Engineer: The target is the stress responsive A/B barrel domain protein from Actinomycetes.

Target sequence: MNESQFMHVVAFTLKPGVSREDPRAQAAATITSGHPAAIPEIATWYCGWDITHRPDSADFLLVSTFDTAADCETFQSHPEHQRGKEAWRQIATWMVADILPCGGEHS

Starting minibinder: SLKELFEEALAYLESGDLQQAAARRIYRKLNDKGVLETFMKYKDNPELFKAYISVMNFLAAKGAKGAKPASDEEVERIKENTRLLIAAN

Predicted starting complex, target first:
């Protein structure tokens, strides 16, 4: 992790009336989970459905890292990423955070 | 066809050599066939719906950089799920 300091985080919230069991939601999640197999710029990739269902919980979380901001930009423009984004646009909204994680400076 | 692609996935799983490049190719072919369309096909069959998720996730993980070896038990579970998908098509 120390060399992969650019962290890209996305939290998806399903639109009203869309359940996690909806085929559209499962397709979007499946496409997103497959990005590391298609997009070599991705250093690490974690994603999954929220399990606590709190009032302020998102529905699906993606946590990813890239060696550089340029790698993330290449990922952003990748056709497979665009396909995933379009799938989510149909059934969700999302928030994005791009960070340099706390504590990454000491190595 | 979906059946032929799942047969390709099963052959991969039975090969004993779970190469990253092969998983990536099979995943891409299944992905190109239409992920939403496939989920819609299985929407009323929870067993097939879950089997499809498991096969796609397994191939995606094996095709990813730095993939970890799967246990024999996991591979057998995915084979069983793949056989269900083949039989359904």
């Amino acid at each position: 992790m120390n060399e992969s300091q650019f962290m890209h985080v996305v939290a998806f919230t399903l639109k009203p009336g869309v359940s996690r069991e909806d085929p559209r939601a499962q397709a979007a999640a499946t496409i997103t989970s497959g990005h590391p197999a298609a997009i070599p710029e991705i250093a690490t990739w974690y994603c999954g459905w929220d399990i606590t269902h709190r009032p302020d919980s998102a529905d699906f979380l993606l946590v990813s890292t890239f060696d550089t901001a340029a790698d993330c930009e290449t990922f952003q423009s990748h056709p497979e990423h665009q396909r995933g984004k379009e799938a989510w646009r149909q059934i969700a909204t999302w928030m994005v955070a791009d960070i340099l994680p706390c504590g990454g400076e000491h190595s | 066809s979906l059946k032929e692609l799942f047969e390709e996935a099963l052959a991969y799983l039975e090969s004993g050599d779970l190469q990253q490049a092969a998983a990536r190719r099979i995943y891409r072919k299944l992905n190109d066939k239409g992920v939403l369309e496939t989920f819609m096909k299985y929407k009323d069959n929870p067993e097939l719906f879950k089997a499809y998720i498991s096969v796609m996730n397994f191939l995606a993980a094996k095709g990813a950089k730095g993939a970890k070896p799967a246990s024999d038990e996991e591979v057998e579970r995915i084979k069983e799920n793949t056989r269900l998908l083949i039989a359904a098509n």

Analyst: All structures and outcomes here are a model's predictions, plausible but not confirmed by measurement.

Engineer: What happens with Asn31Val in the binder's second helix and Phe39Tyr in its third?

Analyst: The ranking is essentially unchanged, so the starting design remains the parent sequence. Asn31 hydrogen-bonds to target Glu80 and Arg83, whereas valine can only rest against Arg83. Tyr39 keeps the phenylalanine's contacts with target Pro23, Gln26 and Ala27, and turns its packing against Thr30 into a hydrogen bond. The two effects may cancel, or both may be small.

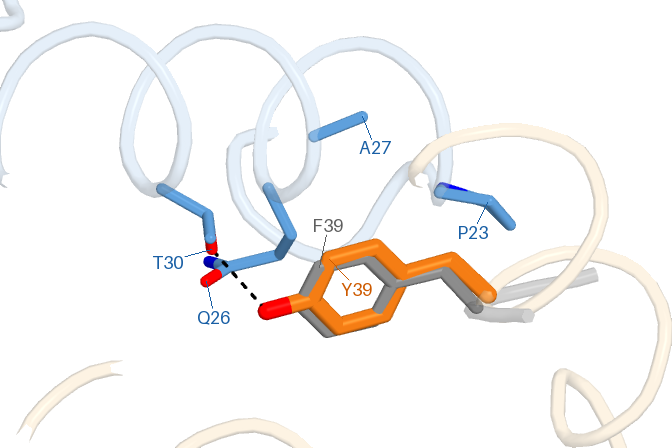
Phe39Tyr is shown with the old side chain in gray, the new one in orange, and target Pro23, Gln26, Ala27 and Thr30 in blue. Dashes in these pictures mark polar contacts in a single prediction; only those that persist from model to model count as bonds in the text.

Engineer: How does Arg28Leu, in the second helix, fare?

Analyst: It brings a large predicted gain and becomes the parent sequence. Arginine only grazes target Ala37 and Ala38, while leucine settles against Ala38. These helical alanines offer methyl groups and no countercharge, so a nonpolar side chain probably suits them better.

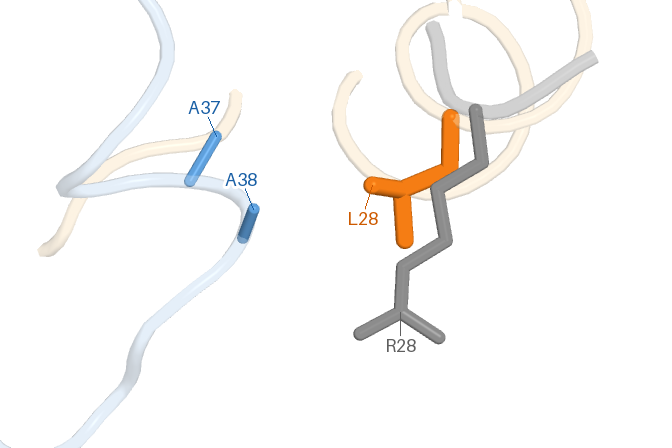
Arg28Leu is shown beside target Ala37 and Ala38.

Engineer: What about its neighbor, Tyr27His?

Analyst: That ranks lower and is dropped. Both rings lie against target Gly34, but the variant loses a hydrogen bond from binder Lys65 to the backbone of target Pro40. Glycine leaves the helix backbone exposed, and the larger tyrosine ring may cover it better.

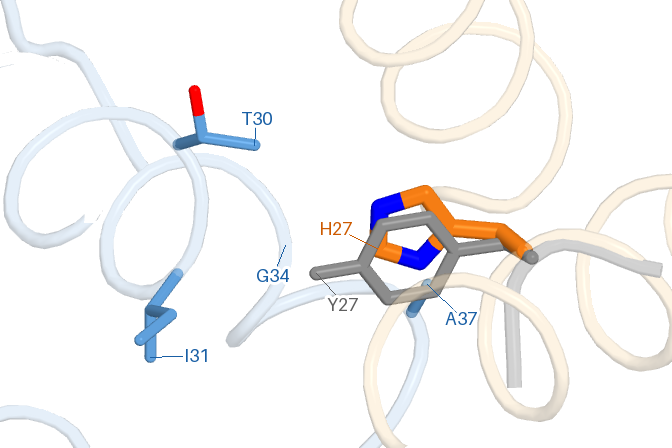
Tyr27His appears with target Thr30, Ile31, Gly34 and Ala37.

Engineer: The next step combines Leu36Phe in the third helix with Ser54Ala and Ala60Ile in the fourth. What follows?

Analyst: The design ranks higher, and all three substitutions carry forward. Phe36 meets target Pro23, Arg24 and Ala27, as leucine does. Ile60 sits against target Ser33 and Gly34, which alanine hardly reaches, and position 54 makes no lasting contact either way.

Binder Tyr27 also picks up target Ala37, while binder Asn57 loses its hydrogen bond to Ser33 and binder Ala64 leaves target Pro36. Fuller nonpolar packing may outweigh those losses, but no single substitution can take the credit.

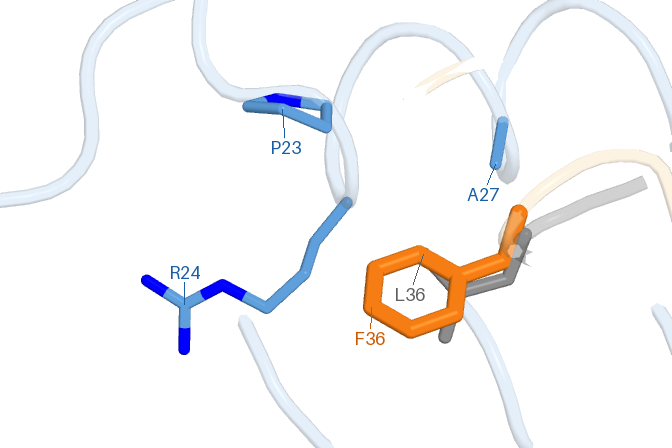
Leu36Phe is drawn with target Pro23, Arg24 and Ala27.

Engineer: And Val35Trp, in the third helix?

Analyst: The predicted loss is large, so valine stays. Val35 fits against Ala27, Thr30 and Ile31 on the target helix. With tryptophan, the model cannot place the binder reliably. The bulky indole probably needs more room than this spot offers.

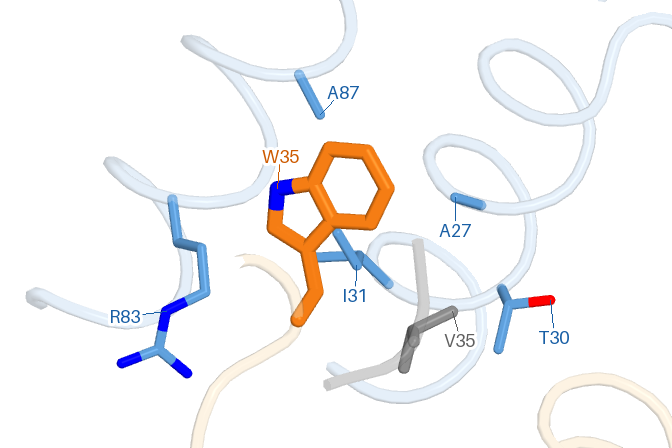
Val35Trp is shown among target Ala27, Thr30, Ile31, Arg83 and Ala87.

Engineer: What does Phe49Glu do in the fourth helix?

Analyst: It ranks far lower and is set aside. Phe49 rests on target Pro23 and Gln26, whereas the variant has no dependable binding arrangement. Aromatic rings pair well with proline, and glutamate would exchange that surface for a charge that is costly to bury.

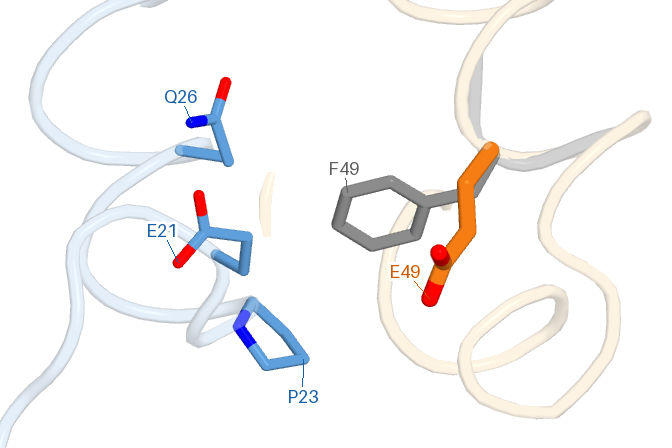
Phe49Glu is overlaid on the parent's pose with target Glu21, Pro23 and Gln26.

Engineer: How does Leu28Ile compare with the parent sequence?

Analyst: It ranks lower, so leucine is kept. Leucine's contact with target Ala38 disappears, and isoleucine finds no stable replacement. The two are equal in size and both nonpolar, which points to shape: branching nearer the backbone may keep isoleucine from reaching the alanine.

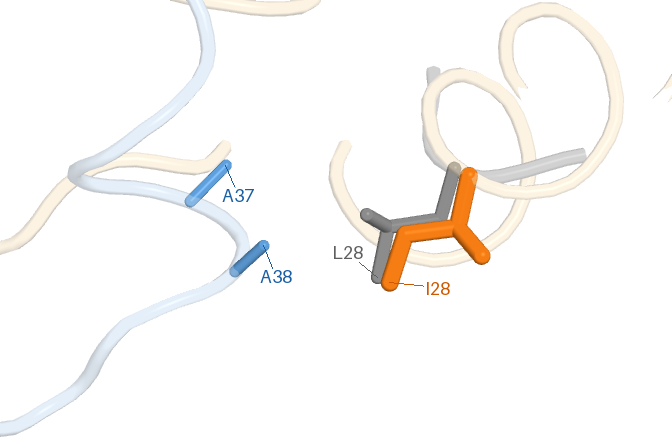
Leu28Ile appears beside target Ala37 and Ala38.

Engineer: What about Asn31Ser together with Tyr52Phe?

Analyst: The pair gives a predicted loss and is not kept. Ser31 preserves the hydrogen bond to target Arg83 but loses the one to Glu80, perhaps because it is too short to bridge them. Binder position 52, in the fourth helix, has no persistent target contact with either ring, though it could affect the fold.

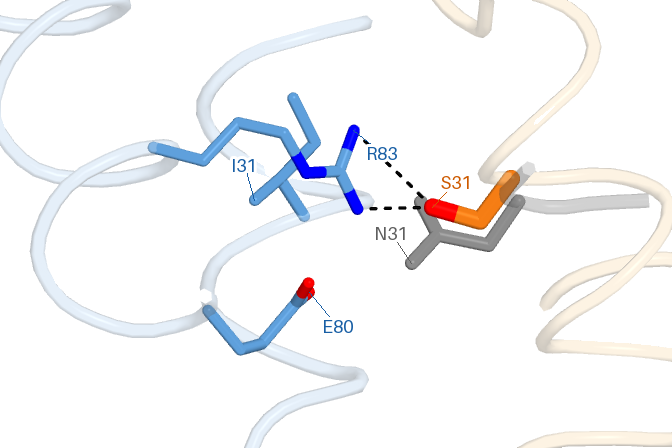
Asn31Ser is drawn with target Ile31, Glu80 and Arg83.

Engineer: Where do Met40Ile, Phe49Ile and Ile60Lys leave the design?

Analyst: Far lower in the ranking, and none is retained. In the parent sequence, Met40 touches target Pro23, Phe49 covers Pro23 and Gln26, and Ile60 lies over Ser33 and Gly34. The variant's placement is too uncertain to read contacts from. Reshaping the cover over Pro23 could hurt, as could putting a charge against the target helix, and this step cannot separate them.

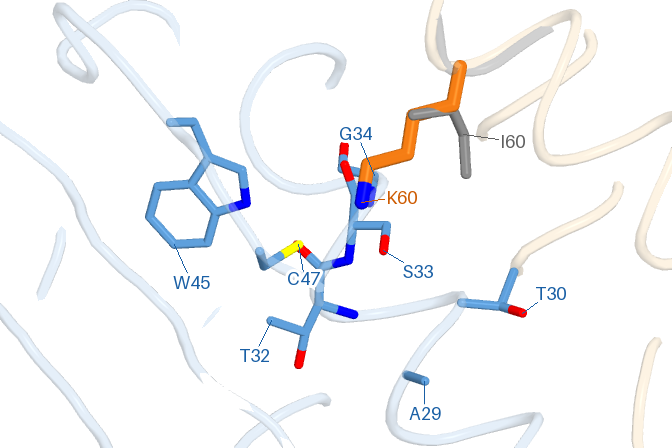
Ile60Lys is superimposed on the parent's pose, with target residues including Thr30, Ser33 and Gly34.

Engineer: What comes of Asn31Ile with Ile53Asn?

Analyst: A large predicted loss, so the parent sequence stands. The binder's new Ile31 contacts the target's Ile31 and Arg83 but gives up the hydrogen bonds to Glu80 and Arg83. In the fourth helix, Asn53 hydrogen-bonds to target Gln26 in place of isoleucine's packing, and binder Phe36 loses target Ala27. The new contacts apparently do not repay the old ones, though either substitution could be responsible.

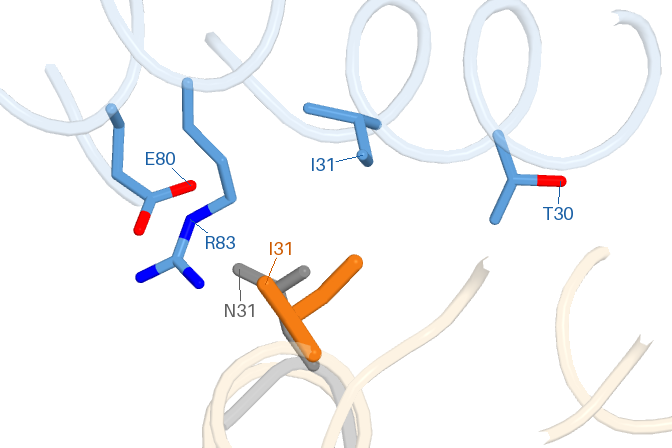
Binder Asn31Ile is shown with target Thr30, Ile31, Glu80 and Arg83.

Engineer: Suppose the binder takes Phe39Leu, plus Lys79Ile and Glu80Lys in its fifth helix?

Analyst: That ranks much lower and is discarded. Leu39 keeps target Gln26 and Ala27 but loses the ring's contact with Pro23. Binder positions 79 and 80 have no steady hold on the target before or after, so any effect there may come through helix stability or charge. The contacts alone hardly explain so large a drop.

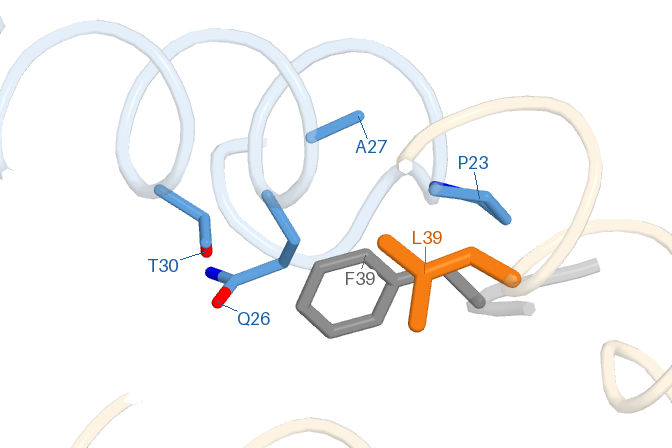
Phe39Leu appears with target Pro23, Gln26, Ala27 and Thr30.

Engineer: And Tyr27Asp with Ile53Leu?

Analyst: The predicted loss is large, and neither carries forward. In the parent sequence, Tyr27 covers target Gly34 and Ala37, and Ile53 leans on target Gln26. The variant finds no reliable pose. A short, charged aspartate seems a poor cover for glycine and alanine, although Leu53 may contribute.

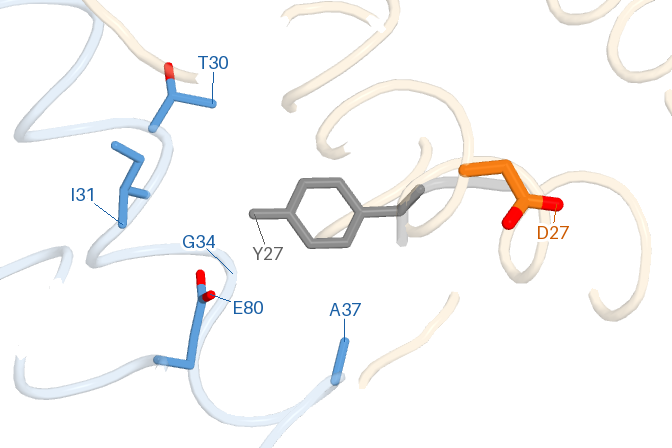
Tyr27Asp is laid onto the parent's pose with target Thr30, Ile31, Gly34, Ala37 and Glu80.

Engineer: How do Leu28Arg and Phe36Ala do together?

Analyst: They rank far lower and are dropped. Arg28 gives up leucine's packing on target Ala38 and just brushes Ala37. Ala36 skims target Ala27, where phenylalanine covers Pro23, Arg24 and Ala27. Binder Asp32 gains a salt bridge to target Arg83, and binder Phe39 reaches target Thr30, but these apparently cannot offset thinner packing at two sites.

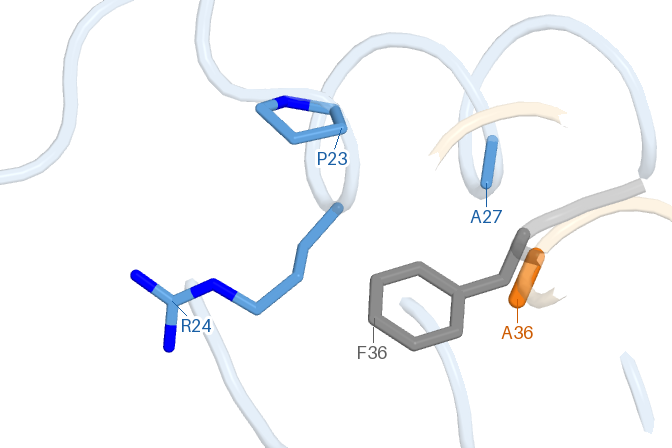
Phe36Ala is drawn beside target Pro23, Arg24 and Ala27.

Engineer: What about Tyr27Phe, Phe36Ala and Phe39Leu?

Analyst: This step produces a large predicted loss, leaving the parent sequence unchanged. Phe27 keeps tyrosine's contacts with target Gly34 and Ala37. Ala36, however, only grazes target Ile31, and Leu39 retains just Ala27. Binder Asn31, Ile53 and Met56 also lose target Arg83, Gln26 and Thr30, respectively. Removing two rings from the third helix is a plausible cause, but Tyr27Phe is not tested alone.

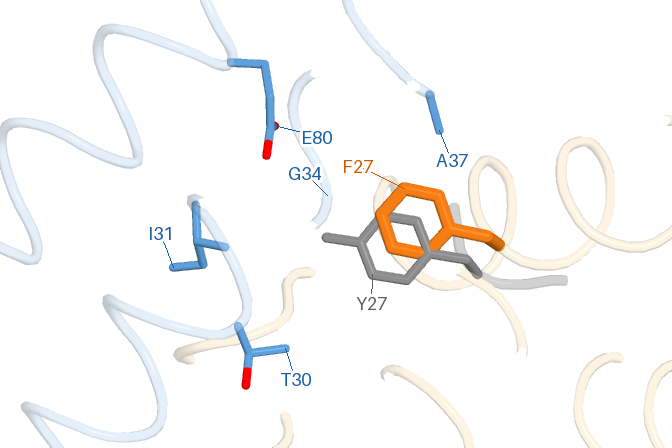
Tyr27Phe is shown with target Thr30, Ile31, Gly34, Ala37 and Glu80.

Engineer: What is the result of Leu28Ile with Ile60Thr?

Analyst: It ranks lower and is not adopted. Ile28 leaves target Ala38 and scarcely reaches Ala37, which binder Tyr27 also loses. Thr60 keeps the packing on target Ser33 and Gly34 and adds a hydrogen bond to Ser33. Since Leu28Ile ranks lower by itself, threonine's own effect is unclear.

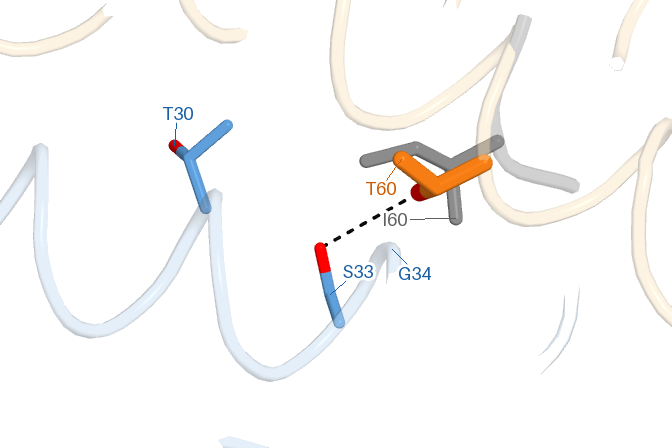
Ile60Thr appears with target Thr30, Ser33 and Gly34.

Engineer: How about Phe39Ala with Leu48Ala?

Analyst: That is a predicted gain, and both join the parent sequence. Ala39 gives up the ring's packing on target Pro23, Gln26 and Ala27, keeping only a glancing touch on Ala27. Position 48, in the fourth helix, has no sustained target contact in either form.

Elsewhere, binder Met40 gains target Arg24, and target Thr30 gains a hydrogen bond from binder Asn57 and packing from Ile60. Binder Asn31 loses its bond to target Arg83, and binder Val35 leaves target Ala27 and Thr30. Less bulk may let the helices settle differently, but the gain belongs to the pair.

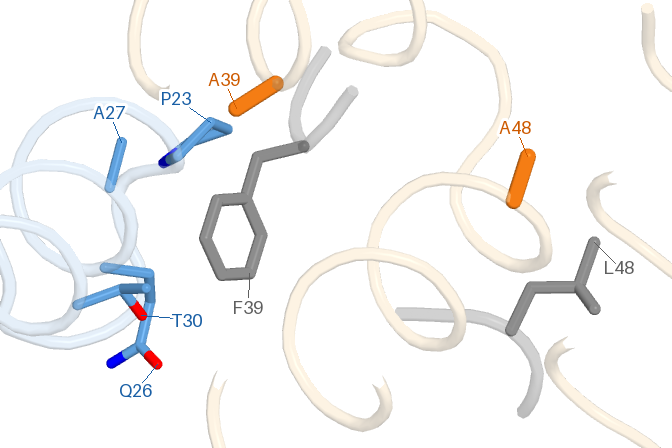
Phe39Ala and Leu48Ala are shown with target Pro23, Gln26, Ala27 and Thr30.

Engineer: What does Asn57Glu do in the fourth helix?

Analyst: It ranks far lower, so asparagine stays. Glutamate keeps the hydrogen bond to target Thr30, packs against it and adds a bond to Ser33, while binder Ile60 loses Thr30. The contacts do not readily explain the drop. Partly burying a charge, or crowding Ile60, may cost more than the extra bond returns.

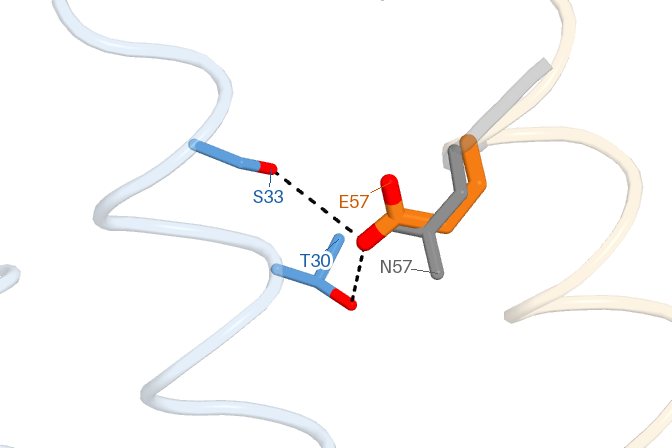
Asn57Glu is drawn beside target Thr30 and Ser33.

Engineer: And Ile60Leu?

Analyst: The predicted loss is large, and isoleucine remains. Ile60 fits against target Thr30, Ser33 and Gly34, whereas leucine leaves the binder without a trustworthy placement. With size and polarity nearly unchanged, the position of the branch probably matters on this shallow surface.

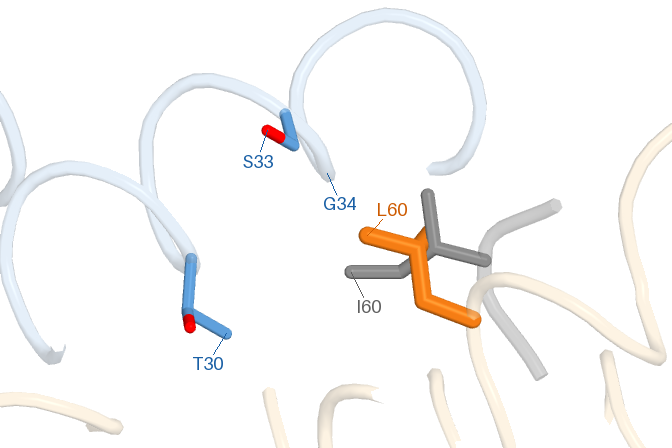
Ile60Leu appears with target Thr30, Ser33 and Gly34.

Engineer: Which design ranks highest overall?

Analyst: The one carrying Arg28Leu, Leu36Phe, Phe39Ala, Leu48Ala, Ser54Ala and Ala60Ile. It ranks far higher than the start, and its interface is predicted with confidence.

Final sequence: SLKELFEEALAYLESGDLQQAAARRIYLKLNDKGVFETAMKYKDNPEAFKAYIAVMNFLIAKGAKGAKPASDEEVERIKENTRLLIAAN

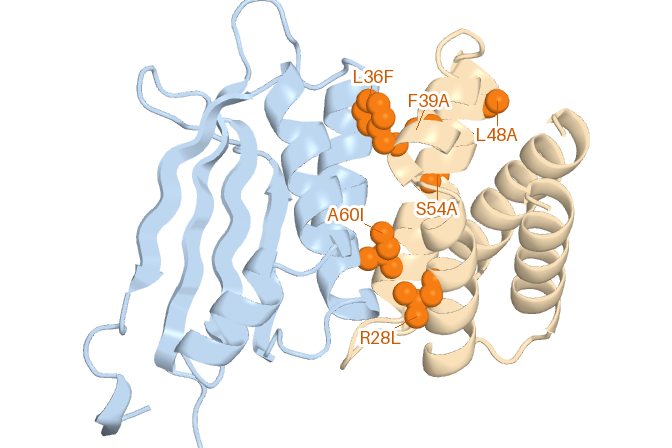
The whole final complex shows the target in pale blue and the binder in pale orange, with side chains that differ from the start as orange spheres.

Engineer: What does this target want from a binder?

Analyst: The predictions favor closely fitted, mostly nonpolar side chains over the target's small helical residues: Leu28 on Ala37 and Ala38, Tyr27 on Gly34 and Ala37, and Ile60 on Thr30, Ser33 and Gly34. They favor a compact Val35 against target Ile31, and Phe36, Met40 and Phe49 around target Pro23 and Arg24. Position 39 can be small, at least alongside Ala48. Neutral amides suit the polar sites, with binder Asn31 bonding to target Glu80 and Asn57 to Thr30. The binder's Arg24 also bonds to the backbone of target Ala37, though no step varies it.

The predictions disfavor great bulk at binder position 35 and the charged residues tried at 28, 49 and 57, with less direct evidence against charge at 27 and 60. They also argue against interchanging leucine and isoleucine at 28 or 60, or assuming that an extra hydrogen bond makes a better design.